# A helical minibinder against a braconid acylphosphatase

The target is an acylphosphatase from Braconidae, a family of parasitoid wasps. The binding site comprises a loop, the helix that follows it and several nearby residues.

Target sequence: MQNNIGLDFEVFGRVQGVFFRKYTQKKAEELFIKGWCMNTKEGSVVGRLEGDKQKIEEMKEWLRVTGSPQSSIVDVKFKNEQIIDKINYPNFAIKK

Starting minibinder, 87 residues: SIDKYEFAARVGIKLQEKLKKAKIKLPGADAEDLLEKAVEEEYKENGSPDILVAIFKEKLMKNKELSDPKKIDVIEKALEKAIKEVQ

Co-folded model of the target and the binder:
């Protein structure tokens, strides 16, 4: 039985000015994950992930340990993780 | 070879370092946006920096807050050096 998972995230560290959002989008597209991400004025990157359970776990690991090549990830927080009935986004978008 | 966005990120970091030393403010998010657009139009990993610099300058001049000719000249030269250092 395949379940879709939705969750919110925030990534802390050197994650602005290093194309973190662009690489997050590329990774999400690779994993068929929908949602969005954006820079905060506090220096972090926040967003939403919705997709297949297994792919979501791969994405969480990427956000913890990999990120964009020039990023330096200090911490990642995931919130509101739940099974969802449907995917609510048509793509993975970068919000400016 | 590295992908164009990694190239752009490396260039952007060096550009910001040079502009900080020159006491010129170009917010990192603005630099990233300008570089993203420039590499999407023209990217040659080991090519002359001139074309990429020209595209970046064109987009920079459209930004009214950053259109000071003296600042543009310094930014342009810093960008050229940053590109050469990444290459």

On the target, the loop runs from Q16 to F19 and the helix contributes F20, R21, K22, Y23 and K26. N39, P69, Q70 and K96 complete the site. All structures here are computed, and outcomes reflect predicted interface quality rather than measured affinity.

Each candidate carries substitutions in the binder and is compared with the reference, the best design so far.

## The target's loop and adjoining helix

The first candidate combines Y5F, E32M and E40L. In helix 1, Y5 rests against target F19, K22 and Y23. In helix 2, E32 hydrogen-bonds to the backbone of target G17, V18 and F19 and forms a salt bridge with R21, while E40 pairs with target K22. The predicted effect is strongly negative, and no reliable pose emerges. Methionine cannot reproduce a carboxylate's hold on the loop, a plausible cause, although the other substitutions also remove polar groups.

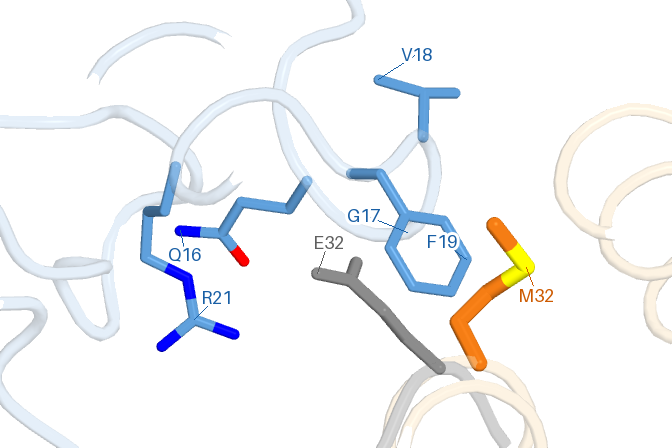
E32M, overlaid on the earlier pose near target G17, V18, F19 and R21, with the old side chain gray, the new one orange and target residues blue. These views use one predicted model apiece and draw its polar contacts as dashes; the description keeps to bonds found in a majority of the models.

E6V and E32Y come next. E6, in helix 1, touches target P69 and makes a backbone-mediated hydrogen bond with Y23, while E32 holds the target loop. This pair has a large negative predicted effect and cannot be placed with confidence. Tyrosine is uncharged and may be too bulky for the space beside the loop.

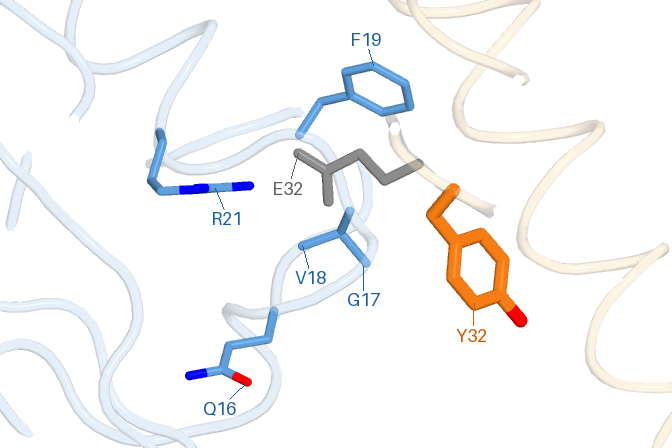
E32Y, overlaid on the earlier pose beside target G17, V18, F19 and R21.

Another candidate carries D3Q, E6I and E36D. D3, in the binder's opening loop, hydrogen-bonds to target Y23 and pairs with K26. E6 meets target Y23 and P69, and E36 in helix 2 lies against target F19 while pairing with K22. Again the predicted effect is strongly negative, with no dependable pose. Lost charge at position 3 and shorter reach at 36 could both contribute.

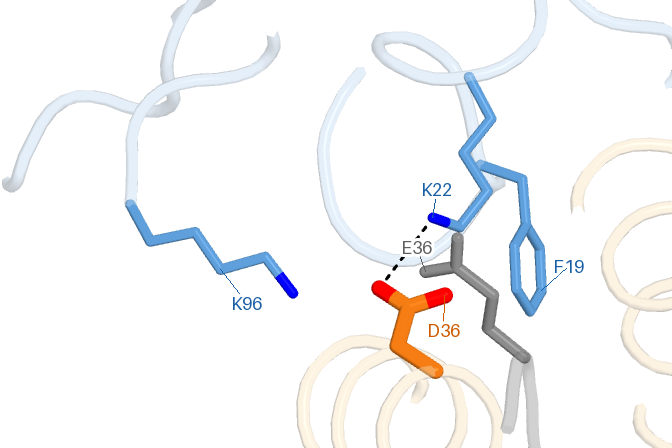
E36D with target F19, K22 and K96.

Y5K, A9E and R10K all fall in helix 1. Y5 covers target F19, K22 and Y23, A9 fits against target V18, F19 and Q70, and R10 also touches Q70. The prediction turns sharply negative and leaves the binding mode unresolved. A9E probably forces a charge against a hydrophobic patch, while Y5K brings a positive charge near target lysines.

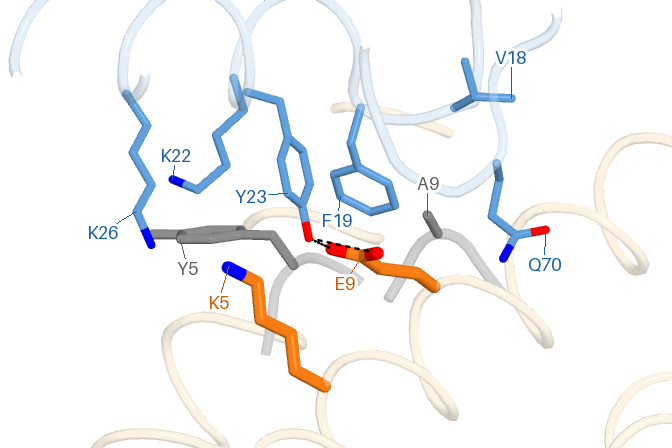
A9E and Y5K near target V18, F19, K22, Y23 and Q70.

D3G, A9H and E32D alter the contact with target Y23 and K26, the close fit against V18 and F19, and the hold on the loop backbone, respectively. Their predicted effect is strongly negative, without a credible pose. Histidine may crowd the interface, and aspartate may fall short of the loop despite keeping the charge.

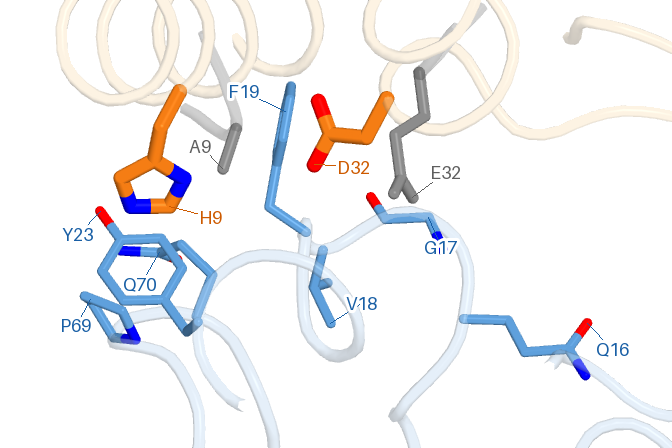
E32D and A9H near target G17, V18, F19 and Q70.

## Around the rim of the site

A22K changes a helix 1 alanine that has no lasting contact with the target. The predicted effect is neutral. The lysine makes no lasting contact either, which fits the result, and the reference is unchanged.

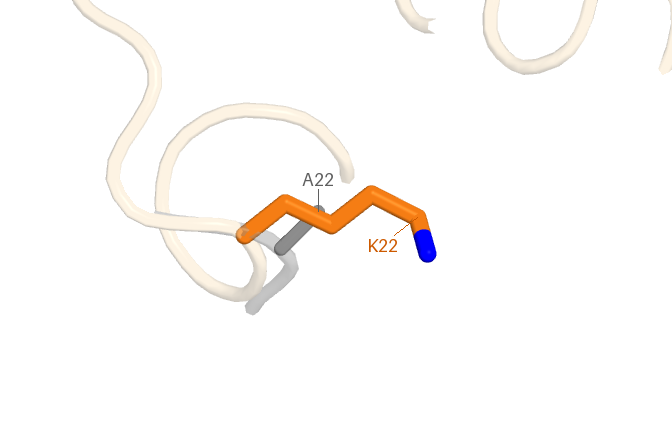
A22K, with no target residue close enough to be drawn.

E6K, D33E and E40R follow. E6 adjoins target Y23 and P69, while in helix 2, D33 pairs with target K96 and E40 with target K22. A large negative effect is predicted, and the pose becomes uncertain. Reversing these glutamates' charges plausibly sets up repulsion with a site rich in basic residues.

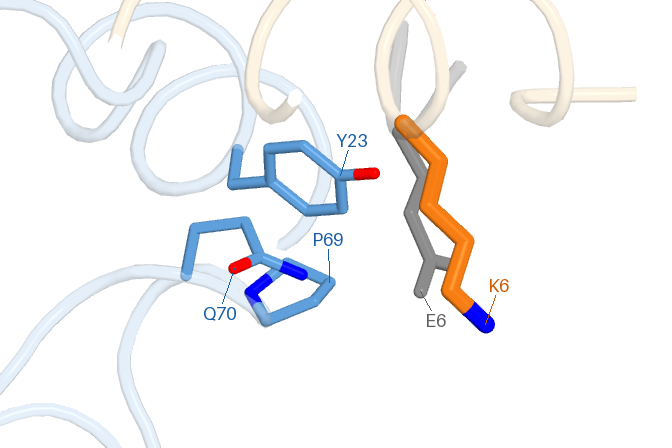
E6K beside target Y23, P69 and Q70.

G28D replaces a glycine at the start of helix 2 that only grazes target G17. The predicted effect is positive, and this candidate becomes the reference. D28 still only grazes G17, and binder I13 loses contact with target V18, so contacts do not explain the gain. Aspartate may stabilize the helix's beginning or complement the site's positive charge.

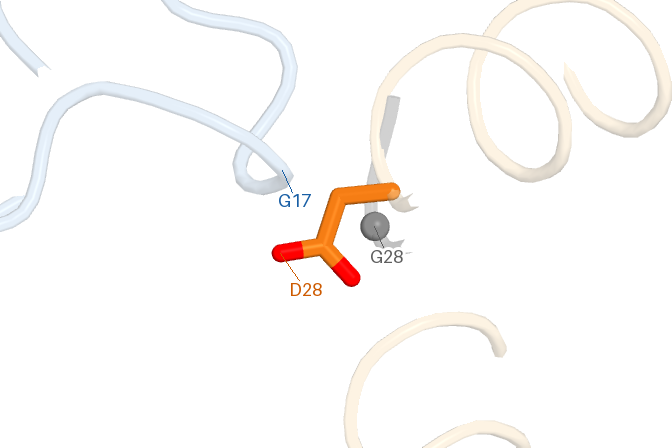
G28D near target G17.

V39I in helix 2 and L52M in helix 3 change residues with no persistent target contact. Here the predicted effect is positive, and both are carried forward. Neither new side chain settles on the target, but binder D33 gains a salt bridge to target R21 and now packs against K96. Altered packing within the binder may position helix 2 more favorably.

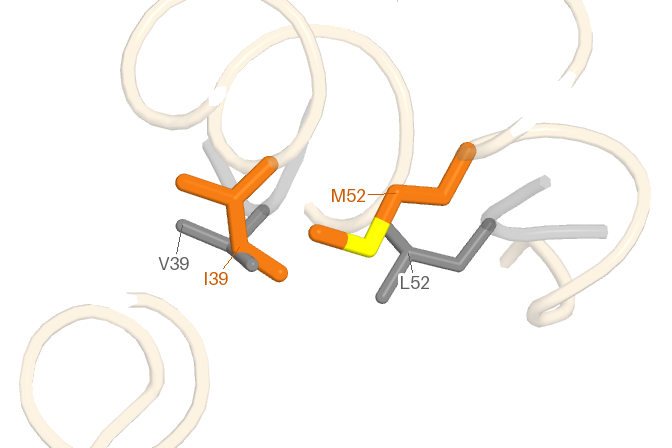
V39I and L52M, with no target residue near enough to show.

## Where the binder's helices meet F19 and its neighbors

D28S, E32Y and L35M all lie in helix 2. D28 brushes target Q16 and G17, E32 grips the loop and R21, and L35 lightly touches target F19. The predicted effect is heavily negative, with no trustworthy pose. E32Y is a likely contributor, as it removes the loop-binding carboxylate, but D28S also gives up the recently adopted aspartate.

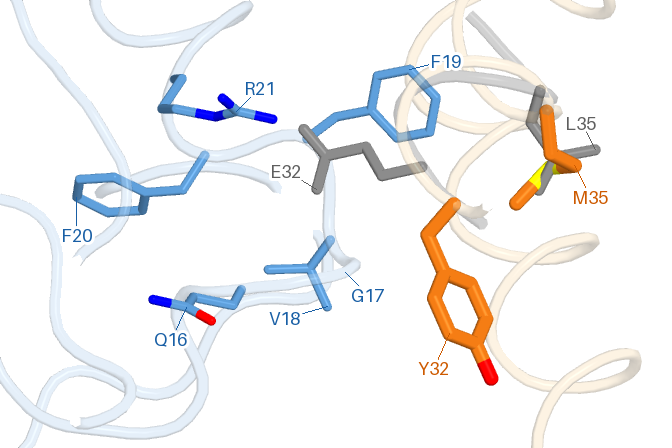
E32Y and L35M, overlaid on the earlier pose near target G17, V18, F19 and R21.

In helix 1, E6H replaces the glutamate beside target Y23 and P69, and A8F replaces an alanine resting on target F19. Together they have a strongly negative predicted effect. H6 keeps the P69 contact but loses the hydrogen bond, and F8 scarcely reaches F19. Binder I2 and I39 gain contacts with target Y23 and F19, respectively, but D3 loses its hydrogen bond to Y23, Y5 slips off Y23, and D33 stops packing on K96. The larger side chains seem to shift how the binder sits.

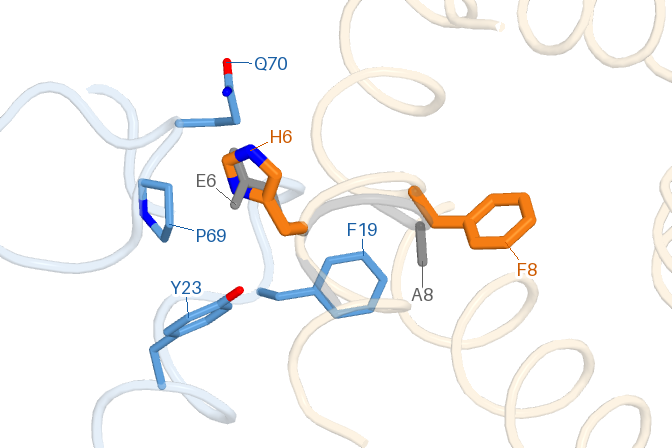
E6H and A8F with target F19, Y23, P69 and Q70.

D33E lengthens the acid that pairs with target R21 and K96, and L35M accompanies it at the edge of target F19. The predicted effect is negative. M35 packs more fully on F19, but E33 retains only the K96 salt bridge. The shorter aspartate appears better placed between these basic residues, and the added packing evidently does not compensate.

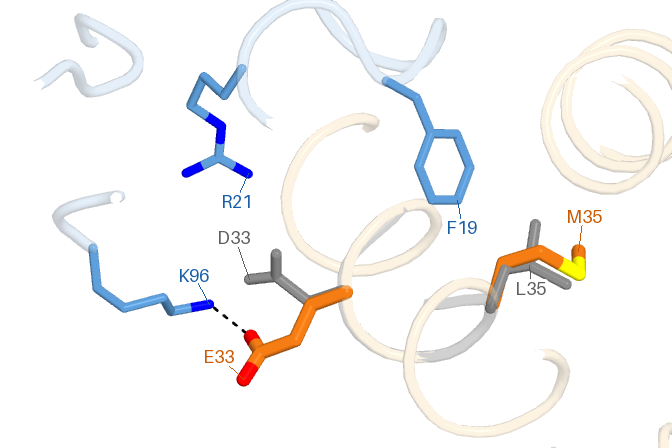
D33E and L35M with target F19, R21 and K96.

Y5R and A8S replace helix 1 residues that both lie against target F19, with Y5 also touching K22 and Y23. The predicted effect is large and negative, and no convincing pose remains. A more polar covering probably suits F19 poorly, and arginine may repel target K22.

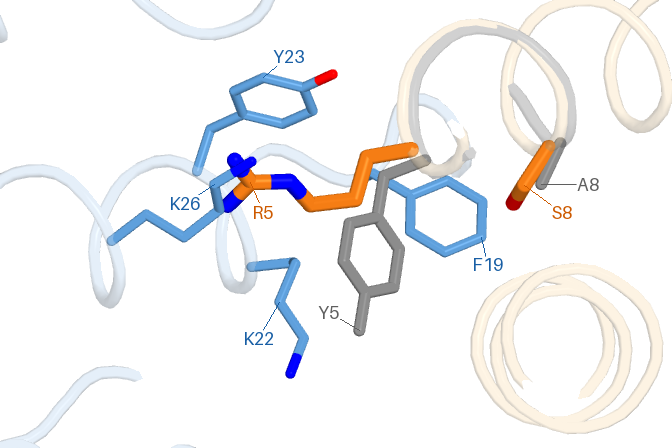
Y5R and A8S, overlaid on the earlier pose near target F19, K22, Y23 and K26.

## The binder's framework and contact face

P27K in the loop before helix 2, K37V in helix 2 and I72V in helix 4 change positions without stable target contacts. Their predicted effect is positive, making this the new reference. The new residues also stay clear of the target, so contacts offer no explanation. A subtle change in the binder's fold is possible.

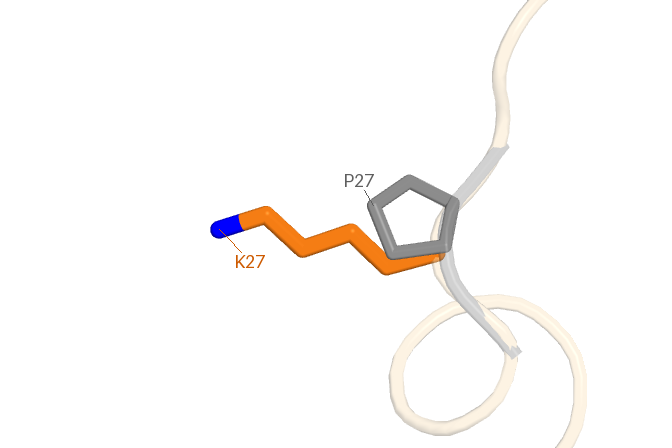
P27K, with no target residue within drawing range.

The next candidate joins E6V, E32V and E36D. E6 meets target Y23 and P69, E32 holds the loop, and E36 lies on target F19 while now pairing with both K22 and K96. The result is a strongly negative predicted effect and an unreliable pose. Valine offers no side-chain hydrogen bonds to the loop, and aspartate may not reach both lysines.

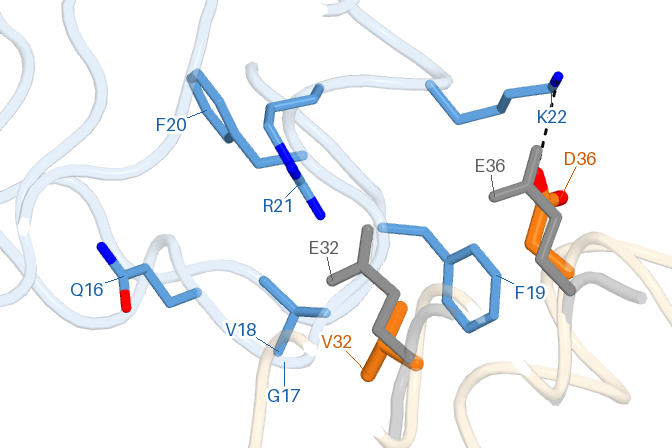
E32V and E36D near target G17, V18, F19, R21 and K22.

A22K returns alongside E42M in helix 2 and I55V in helix 3, all at positions lacking sustained target contact. The predicted effect is positive, and all three enter the reference. None gains a contact, and binder E40 loses its salt bridge to target K22, so the interface does not account for the improvement. Since A22K alone is neutral in an earlier design, the benefit may come from its partners or the combination.

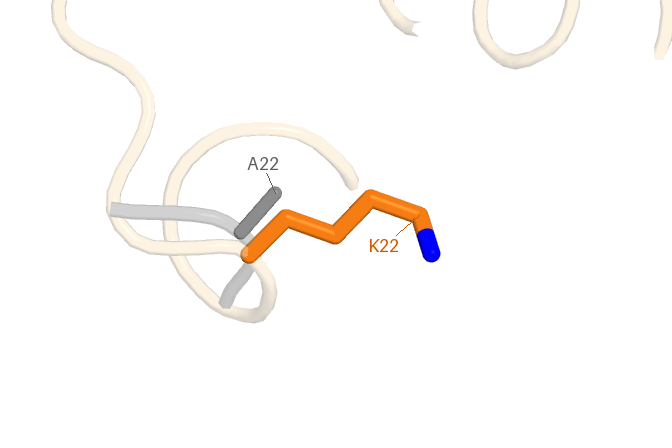
A22K, with no target residue close enough to appear.

Y5E, E32I and D33Q alter the tyrosine on target F19, K22 and Y23, the glutamate on the loop, and the aspartate between target R21 and K96. For this set the predicted effect is severely negative, with no well-defined pose. Losing aromatic packing along with both acids facing R21 probably removes too much support.

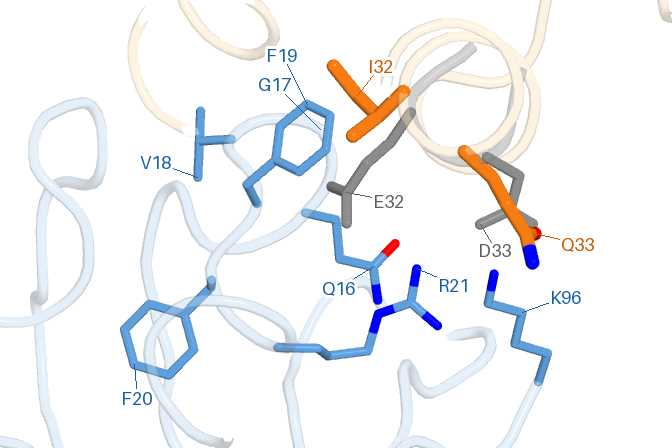
E32I and D33Q near target G17, V18, F19, R21 and K96.

D3L, Y5H and E36Q change residues along the target's helix. D3 engages target Y23 and K26, Y5 rests on F19, K22 and Y23, and E36 touches F19 and pairs with K22 and K96. The predicted effect is strongly negative. L3 makes no lasting contact, H5 keeps F19 and K22 but loses Y23, and Q36 keeps only F19. Binder I2 now engages target Y23 and K26, while E6 loses its hydrogen bond. The missing salt bridges likely outweigh the new contacts.

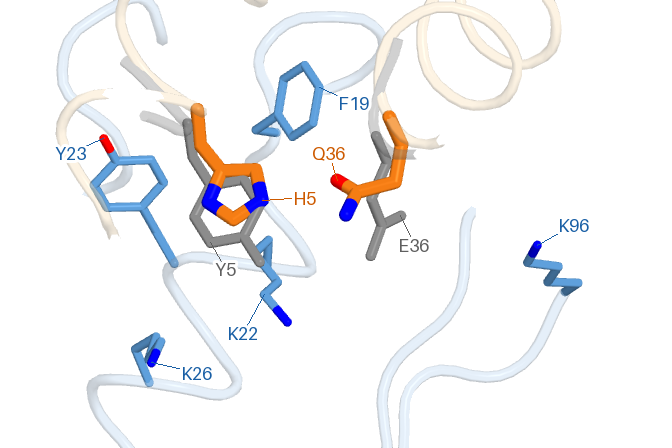
Y5H and E36Q with target F19, K22, Y23, K26 and K96.

## What this target asks of a binder

The best design carries A22K, P27K, G28D, K37V, V39I, E42M, L52M, I55V and I72V. It is predicted to be far better than the start, with a confidently modelled interface.

Final sequence: SIDKYEFAARVGIKLQEKLKKKKIKLKDADAEDLLEVAIEEMYKENGSPDIMVAVFKEKLMKNKELSDPKKVDVIEKALEKAIKEVQ

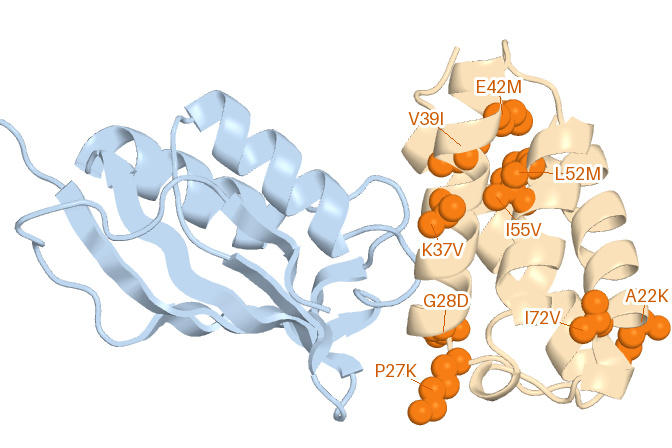
The final complex, with the target pale blue, the binder pale orange and side chains that differ from the start as orange spheres.

The predictions favor enclosing target F19 with an aromatic residue at binder position 5, small alanines at 8 and 9, and L35 at the edge. Binder E6 meets target Y23 and P69, while R10 and I13 lie against Q70.

Around this patch they favor acids of the appropriate length: E32 for the loop backbone and R21, D33 for R21 and K96, E36 for K22 and K96, and D3 for Y23 and K26. The salt bridge from binder E40 appears dispensable.

The predictions disfavor neutralizing or resizing those acids, enlarging the alanines, or adding positive charge opposite the target's lysines. These substitutions all occur in combinations, so their individual costs remain uncertain. Every predicted gain comes from keeping the main contact residues and changing positions at the rim or away from the interface.